Nanobody variants against an EF-hand domain-containing protein

Target, an EF-hand domain-containing protein from Gammaproteobacteria (possibly one domain of it): MNTAKKYYKHPAESDLGKGNVLMEARGEKIVRQVEIYGLRVVWADATGQSDDRFALADQPLSFFDFDEDDEISAREFESAWKKARDASGTP

Starting nanobody, numbered sequentially along the chain: ELQLVESGGGLVQAGGSLTVSCAASGFTFSIYILGWSRQAPGKERELVAGISRRGSAEYADTVKGRFTISRDNAKNTLYLQMNSLKPEDTAMYYCARLDSFNIWSLWGTYWGQGTQVTVSG

Predicted structure:
Amino acid sequence: MNTAKKYYKHPAESDLGKGNVLMEARGEKIVRQVEIYGLRVVWADATGQSDDRFALADQPLSFFDFDEDDEISAREFESAWKKARDASGTP
Amino acid sequence: ELQLVESGGGLVQAGGSLTVSCAASGFTFSIYILGWSRQAPGKERELVAGISRRGSAEYADTVKGRFTISRDNAKNTLYLQMNSLKPEDTAMYYCARLDSFNIWSLWGTYWGQGTQVTVSG
């Protein structure tokens, strides 16, 4: 059973401008996602998303063409995740 | 000015082949996930193919093995090669810029005007 978690960061661009996407993968499945475009930070996981335009990836990890240079630590991902959750406004 | 302009549609006999093209301008083509969607009369729009920034492709099951999506980043052009066409492939075909990494939802997609593909027989 390949349940190892891997974390990736890659440049991205959207209508919000240039930024980065960060993904947590479990095997080929993307399970958490953060996108950062300047001051805008959005998150998504299996239970919901902070912005309907930026939903959790529904393609296998291999679709996104990540390589070893795109891999980041769990710590870097978790820091970004926490910032995204805090910024999206607990009421 | 953001533009997606589809061309190459037409009438083709069942079993035949056709390539549709999309000329893009007004945005940085090479960094977006792109796709082709289609809408037949009385049906909902569906994504038939998506292509990643570096050229990895995904297809709807109904077209897999028959359609090939490709991109030429130097010419800002997206292509869909359609082989073994069936009457049920008859639809308006739209070039799509996909702003979301959830490509099947089509949320945030920008579309062109479309090009009609009609498969007879």
């Amino acid at each position: 059973m390949n349940t190892a978690k891997k974390y990736y960061k890659h440049p991205a661009e959207s209508d919000l401008g240039k930024g980065n996407v960060l993904m947590e993968a479990r095997g080929e499945k993307i399970v958490r996602q953060v996108e950062i475009y300047g001051l805008r930070v959005v998150w998504a996981d299996a239970t919901g998303q902070s912005d309907d335009r930026f939903a959790l990836a529904d393609q296998p990890l291999s679709f996104f063409d990540f390589d070893e240079d795109d891999e980041i630590s769990a710590r870097e991902f978790e820091s970004a995740w926490k910032k995204a959750r805090d910024a999206s406004g607990t009421p | 000015e953001l533009q997606l302009v589809e061309s190459g549609g037409g009438l083709v006999q069942a079993g035949g082949s056709l390539t549709v093209s999309c000329a893009a301008s007004g945005f940085t083509f090479s960094i977006y996930i792109l796709g082709w969607s289609r809408q037949a009369p009385g049906k909902e729009r569906e994504l038939v193919a998506g292509i990643s920034r570096r050229g990895s492709a995904e297809y709807a099951d109904t077209v897999k093995g028959r359609f090939t999506i490709s991109r030429d980043n130097a010419k800002n052009t997206l292509y869909l090669q359609m082989n073994s066409l069936k009457p049920e492939d008859t639809a308006m075909y739209y070039c799509a810029r996909l702003d979301s990494f959830n490509i099947w939802s089509l949320w945030g997609t920008y579309w062109g005007q479309g090009t009609q593909v009609t498969v007879s027989g």

All structures and binding effects described here were inferred by computation, and none was measured.

Step 1. R54->N + S105->R was applied to the starting design, the first baseline. R54 in CDR2 had rested against target D65 and hydrogen-bonded to its backbone, while S105 in CDR3 had grazed target D58. Predicted affinity was lower. The variant could not be placed reliably, leaving the cause open, though asparagine may have been too short to replace arginine.

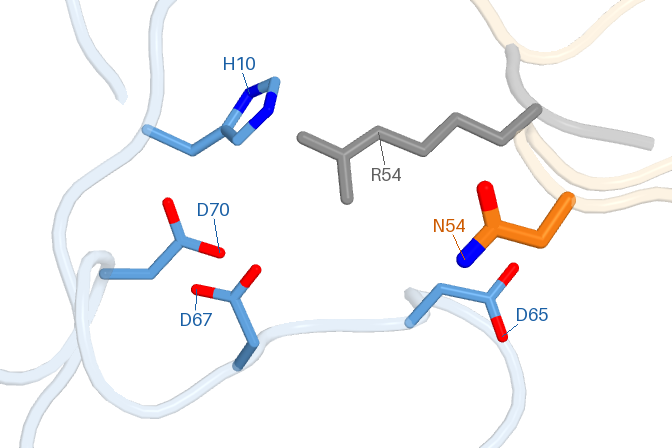
R54->N near target H10, D65, D67 and D70, with the old side chain gray, the new one orange and target residues blue. The close-ups each come from a single predicted structure, whose polar contacts are dashed; some don't hold up in repeat predictions, and the text doesn't count them.

Step 2. G50->L + D99->K enlarged a glycine that had brushed target F63 and reversed a negative charge near target D15. The pair scored below the baseline. No dependable pose emerged. Any relief of charge repulsion may have been offset by leucine's bulk or by losing the aspartate.

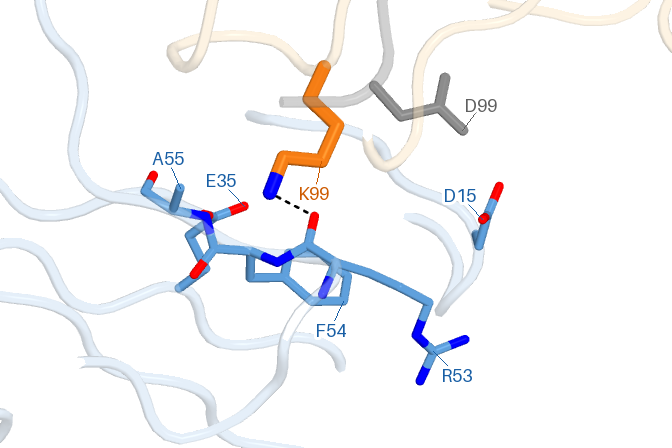
D99->K with target D15, E35, R53, F54 and A55.

Step 3. S56->H replaced a CDR2 serine that had lain against target F63 and hydrogen-bonded to target D65. Predicted affinity was essentially unchanged, and serine stayed. Histidine kept the F63 contact without the hydrogen bond, and binder E58 left target Q59, suggesting that neither lost interaction was critical.

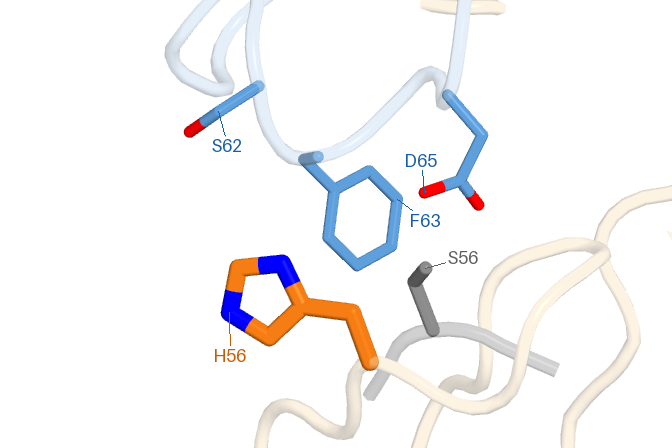
S56->H beside target S62, F63 and D65.

Step 4. D99->N + I103->V altered CDR3, where D99 had sat near target D15, and I103 had touched target Q59 while its backbone bonded to target D58. This variant scored below the baseline. Without a trustworthy pose, neutralizing the charge and shortening the hydrophobic side chain both remained possible causes.

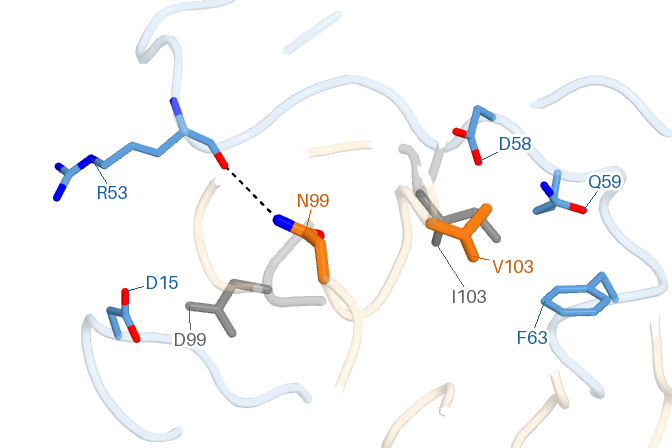
I103->V + D99->N with target D15, R53, D58, Q59 and F63.

Step 5. Y32->H changed a CDR1 tyrosine that had leaned on target E13. Predicted affinity was much higher, and the variant became the baseline. H32 both packed against and hydrogen-bonded to E13, while neighboring binder I31 gained contacts with target H10 and P11. The smaller ring probably let CDR1 settle more closely along this target strand.

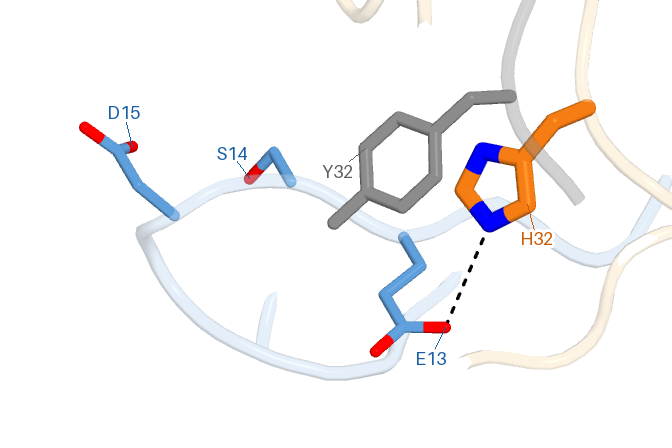
Y32->H beside target E13, S14 and D15.

Step 6. I51->W put a large aromatic at a CDR2 position that had only skimmed target F63. It scored far below the baseline. No reliable complex was obtained. This position usually points into a nanobody's core, so tryptophan may have distorted the base of the loop.

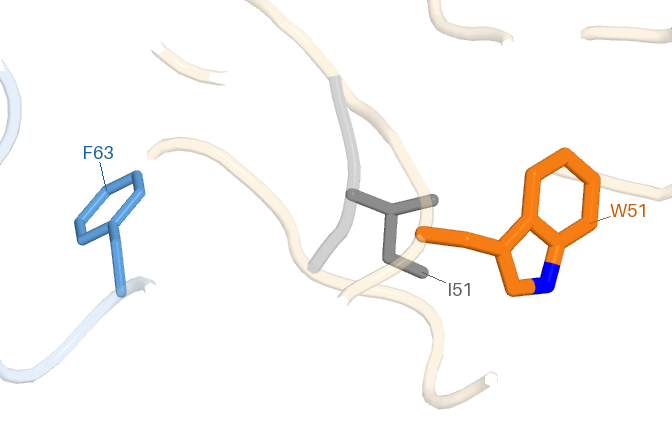
I51->W with target F63.

Step 7. D99->S removed an aspartate that, in the current baseline, lay against target S14. Predicted affinity was much lower. Serine made only marginal contact with target E13. Binder I31 lost target P11 and binder S52 lost its bond to the target F63 backbone, although the binder R54 backbone gained one to target D65. Despite its acidic surroundings, D99 may have helped position the binding loops.

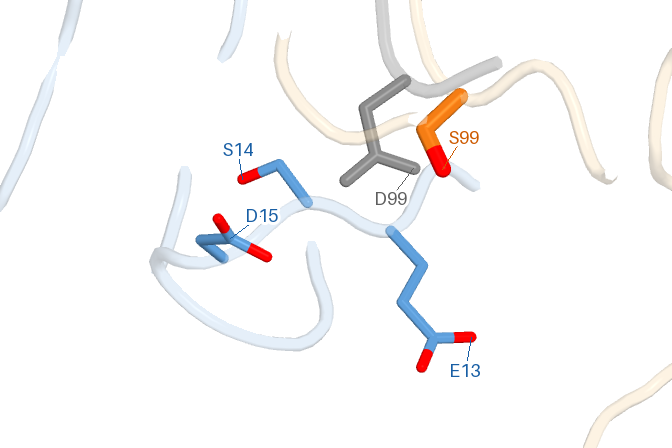
D99->S near target E13, S14 and D15.

Step 8. I31->T + F101->L changed two hydrophobic residues. I31 had covered target H10, P11 and A12. F101 in CDR3 had nestled among target V21, M23, Q33, E35, A57 and F64, with a main-chain bond to target D58. The variant scored far below the baseline. T31 held no steady contact, and L101 lost E35 and the D58 bond. Binder Y110 gained a bond to target D15, but binder D99 also approached that like charge. Reduced packing at either replaced position could explain the result.

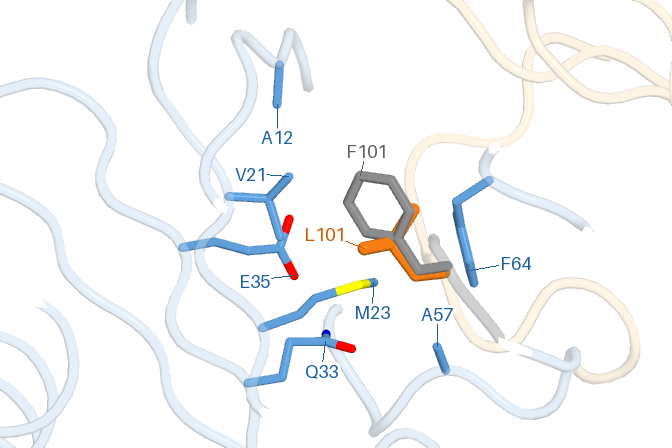
F101->L among target V21, M23, Q33, E35, A57 and F64.

Step 9. E58->Q + I103->L involved two binder residues that had touched target Q59, with E58 also against target F63 and the I103 backbone bonded to target D58. Predicted affinity was higher, and both replacements were carried forward. Q58 added a hydrogen bond to Q59, and L103 added packing against F63. Target D65 gained bonds to the backbones of binder R53 and R54 and lost one to binder S56. Removing a negative charge facing an acidic target and covering F63 more fully may both have helped.

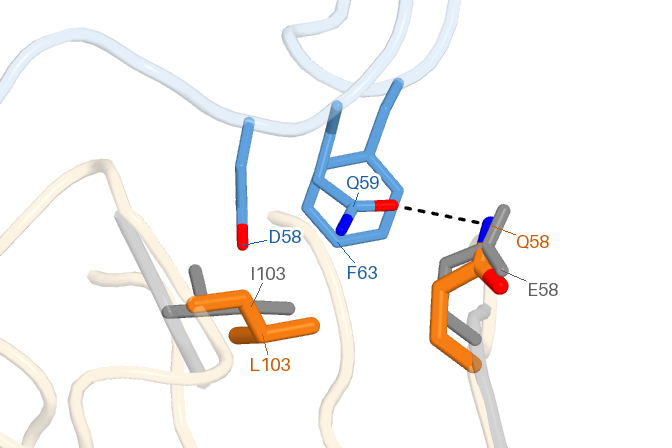
I103->L + E58->Q beside target D58, Q59 and F63.

Step 10. I33->W + F101->V enlarged the CDR1 residue resting on target F63 and F64 and shrank the one in the target pocket around V21 and M23. The result scored far below the baseline. W33 additionally reached target H10 and F66 and bonded to the F64 backbone, but V101 lost target Q33, E35 and the D58 bond. Binder S52 also left F63. An underfilled pocket or crowding by tryptophan may have outweighed the added contacts.

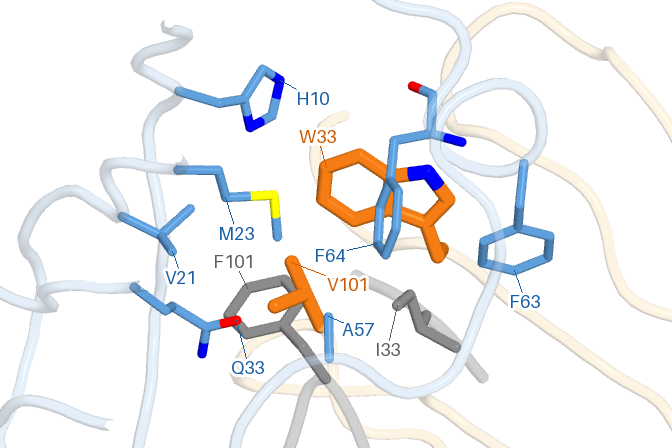
F101->V + I33->W with target H10, V21, M23, A57, F63 and F64.

Step 11. R53->S + F101->H changed the pocket phenylalanine together with a CDR2 arginine that had hydrogen-bonded to target H10 and the backbones of target F64 and D65. Predicted affinity fell far below that of the baseline. S53 scarcely reached H10, and H101 retained only target V21, M23 and A57. Serine was probably too small for its site, histidine too polar for the pocket, or both.

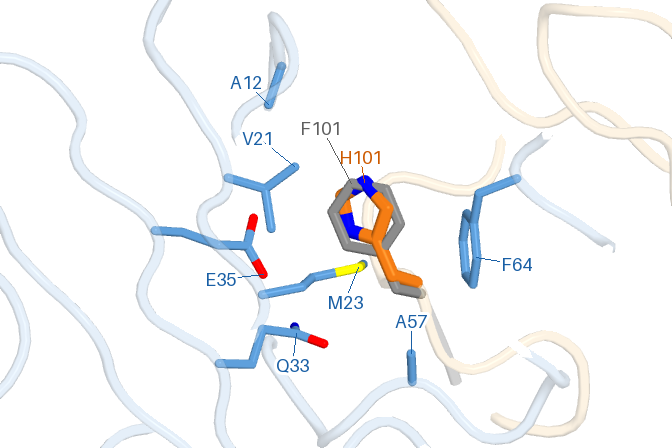
F101->H among target V21, M23, Q33, E35, A57 and F64.

Step 12. I31->T + H32->Y altered CDR1, where I31 now only brushed target H10 and P11, and H32 rested on target E13. The pair scored far below the baseline. T31 had no stable partner, while Y32 hydrogen-bonded to E13. Binder S56 lost target F63, binder Q58 its bond to target Q59, and binder D99 its contact with target S14, suggesting that the change disturbed the seating of the other loops.

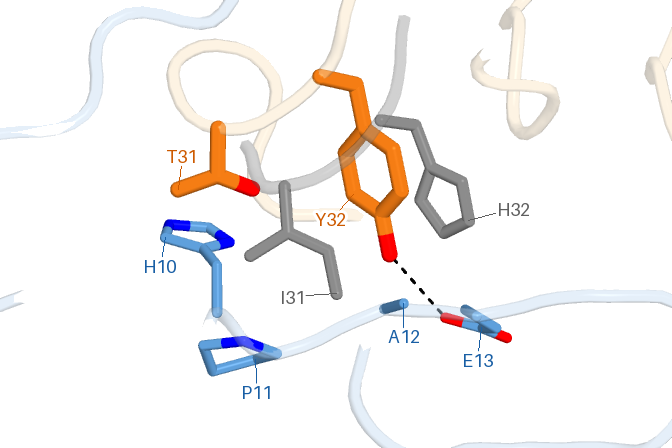
H32->Y + I31->T along target H10, P11, A12 and E13.

Step 13. F27->L + F101->N replaced a CDR1 phenylalanine with no steady target contact and the one filling the pocket. Predicted affinity was much lower. The pose shifted, with L27 grazing target E13 and N101 engaging only target E35, through packing and a hydrogen bond. That polar interaction was likely a poor substitute for a buried ring, though F27 may also have supported its own loop.

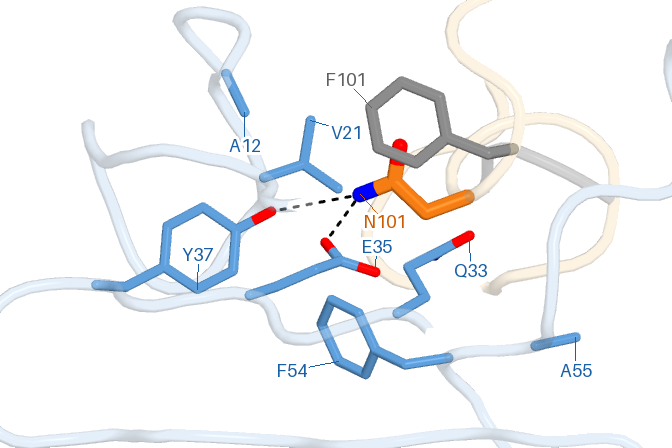
F101->N with target A12, V21, Q33, E35, Y37, F54 and A55.

Step 14. I51->F + R53->G changed CDR2, where I51 had lightly touched target F63 and R53 had bonded to target H10, F64 and D65. This design scored far below the baseline. Its placement was uncertain, so contacts offered no explanation. Aromatic bulk at 51 or a flexible glycine at 53 could have unsettled the loop.

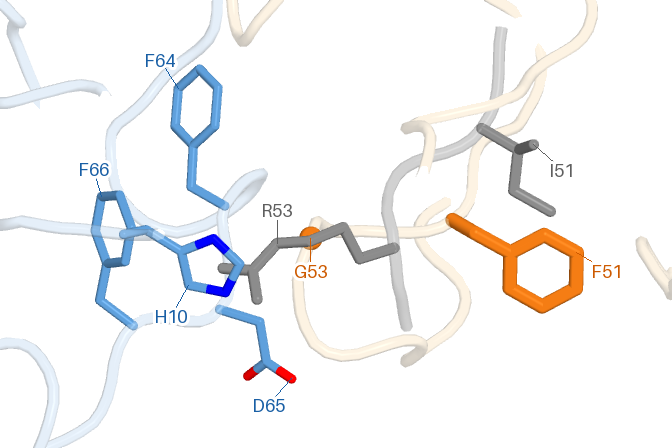
R53->G + I51->F near target H10, F64, D65 and F66.

Step 15. R97->L + W104->N altered CDR3, where R97 had skimmed target E13 and S14, and the W104 backbone had bonded to target D58. Predicted affinity came out much lower. In a shifted pose, L97 lay against E13, N104 had no steady contact, and the CDR2 contacts rearranged. Either original side chain may have helped hold CDR3 in shape.

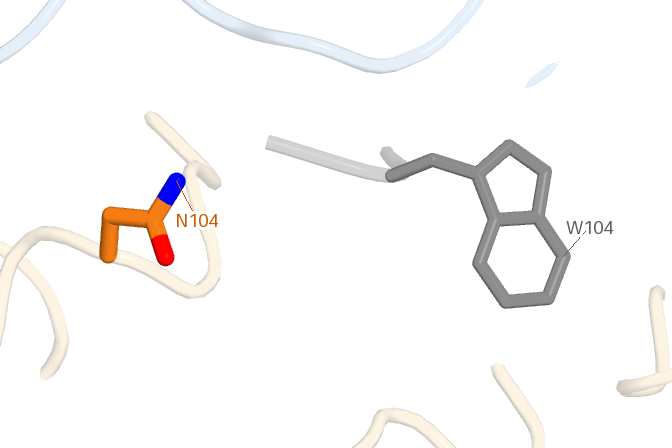
W104->N, with the old binder laid onto the new pose and no target residue close enough to draw.

Step 16. I33->F + R97->K replaced the isoleucine lying on target F63 and F64 and the arginine at the edge of target E13 and S14. The variant scored far below the baseline. No convincing pose was found. Crowding by an aromatic at 33 would agree with step 10, but neither step isolated that replacement.

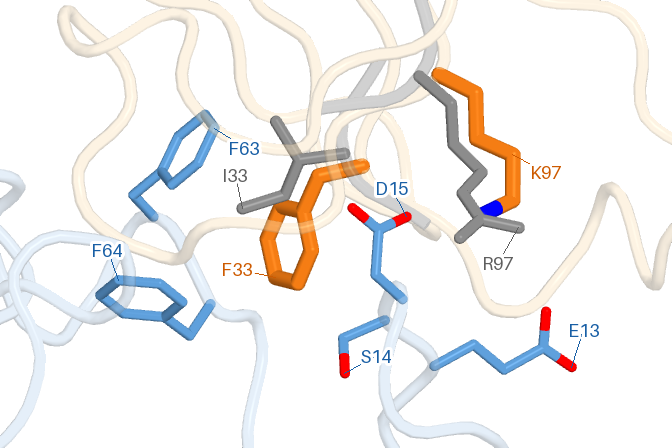
I33->F + R97->K with target E13, S14, D15, F63 and F64.

Step 17. R53->F + F101->Y exchanged the arginine bonded to target H10, F64 and D65 and added a hydroxyl to the ring in the pocket. Predicted affinity was higher, and the pair entered the baseline. F53 packed against H10 and F64. Y101 kept the main-chain bond to target D58 and every pocket contact except target Q33. Binder R54 gained a salt bridge to target D70, and the binder S56 backbone bonded to D65. Aromatic packing plausibly compensated for the arginine's bonds while the pocket stayed filled, although neither replacement could be credited alone.

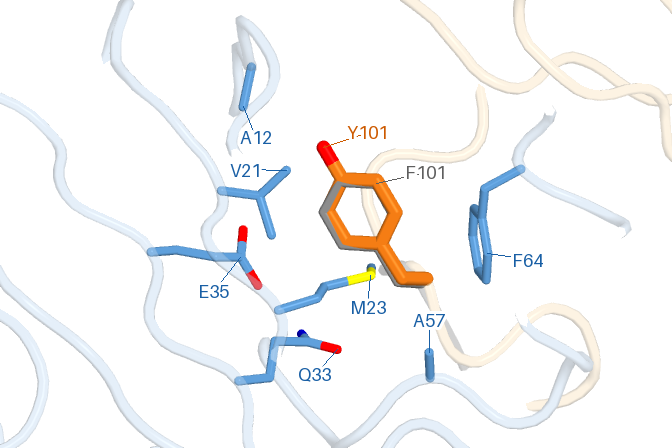
F101->Y among target V21, M23, Q33, E35, A57 and F64.

Step 18. H32->Y alone replaced the histidine resting on target E13. It scored below the baseline, so histidine stayed. Y32 packed against and hydrogen-bonded to E13, and binder T28 and I31 also gained contacts with it. The contacts therefore did not explain the result, and histidine's advantage may have lain in size or fit rather than hydrogen bonding.

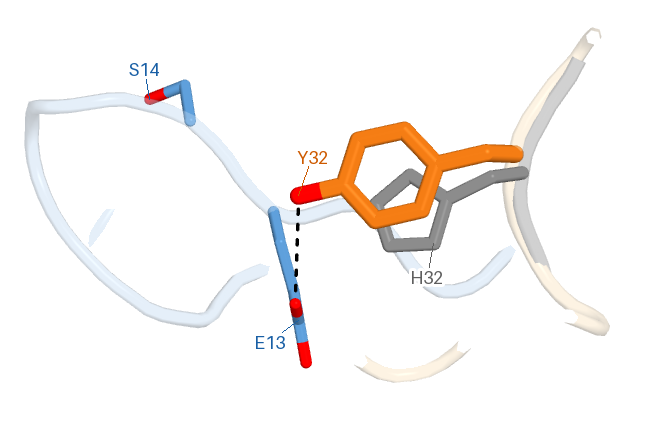
H32->Y beside target E13 and S14.

The best design came from step 17 and carried Y32->H + R53->F + E58->Q + F101->Y + I103->L. Its predicted affinity was much higher than the starting design's, and its interface was modelled with confidence.

Final sequence: ELQLVESGGGLVQAGGSLTVSCAASGFTFSIHILGWSRQAPGKERELVAGISFRGSAQYADTVKGRFTISRDNAKNTLYLQMNSLKPEDTAMYYCARLDSYNLWSLWGTYWGQGTQVTVSG

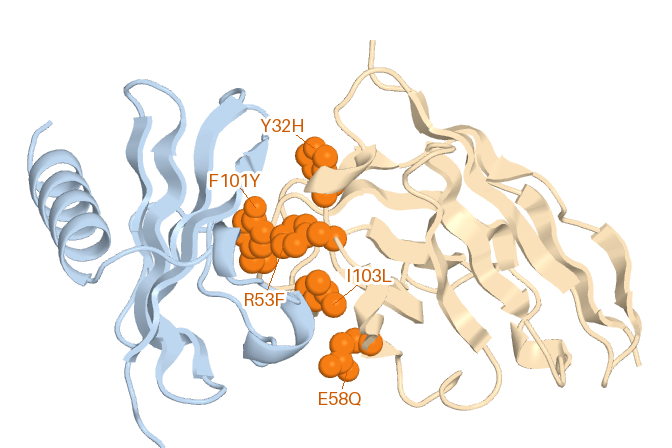
The whole final complex, with the target pale blue, the binder pale orange and side chains that differ from the start as orange spheres.

Against this target, the predictions favored tyrosine or phenylalanine at binder position 101, filling the pocket lined by target V21, M23, E35, A57 and F64. Binder I33, S52, F53, S56, Q58 and L103 covered the target's F63 and F64 patch, with neutral Q58 also bonding to target Q59. Along the target strand from H10 to E13, the preferred binder residues were hydrophobic I31 and compact H32, the only gain isolated by a single replacement. Polar contacts completed the interface: the binder backbone at 101, 103 and 104 bonded to target D58, binder S52 and S56 to target D65, and positively charged binder R54 paired with target D67 and D70.

The predictions disfavored serine at binder position 99, tryptophan at 51 and tyrosine at 32. On the less direct evidence of paired replacements, they also argued against smaller residues at 101, aromatics at 33, very small residues at 53, and replacing binder I31, R54, R97 or W104.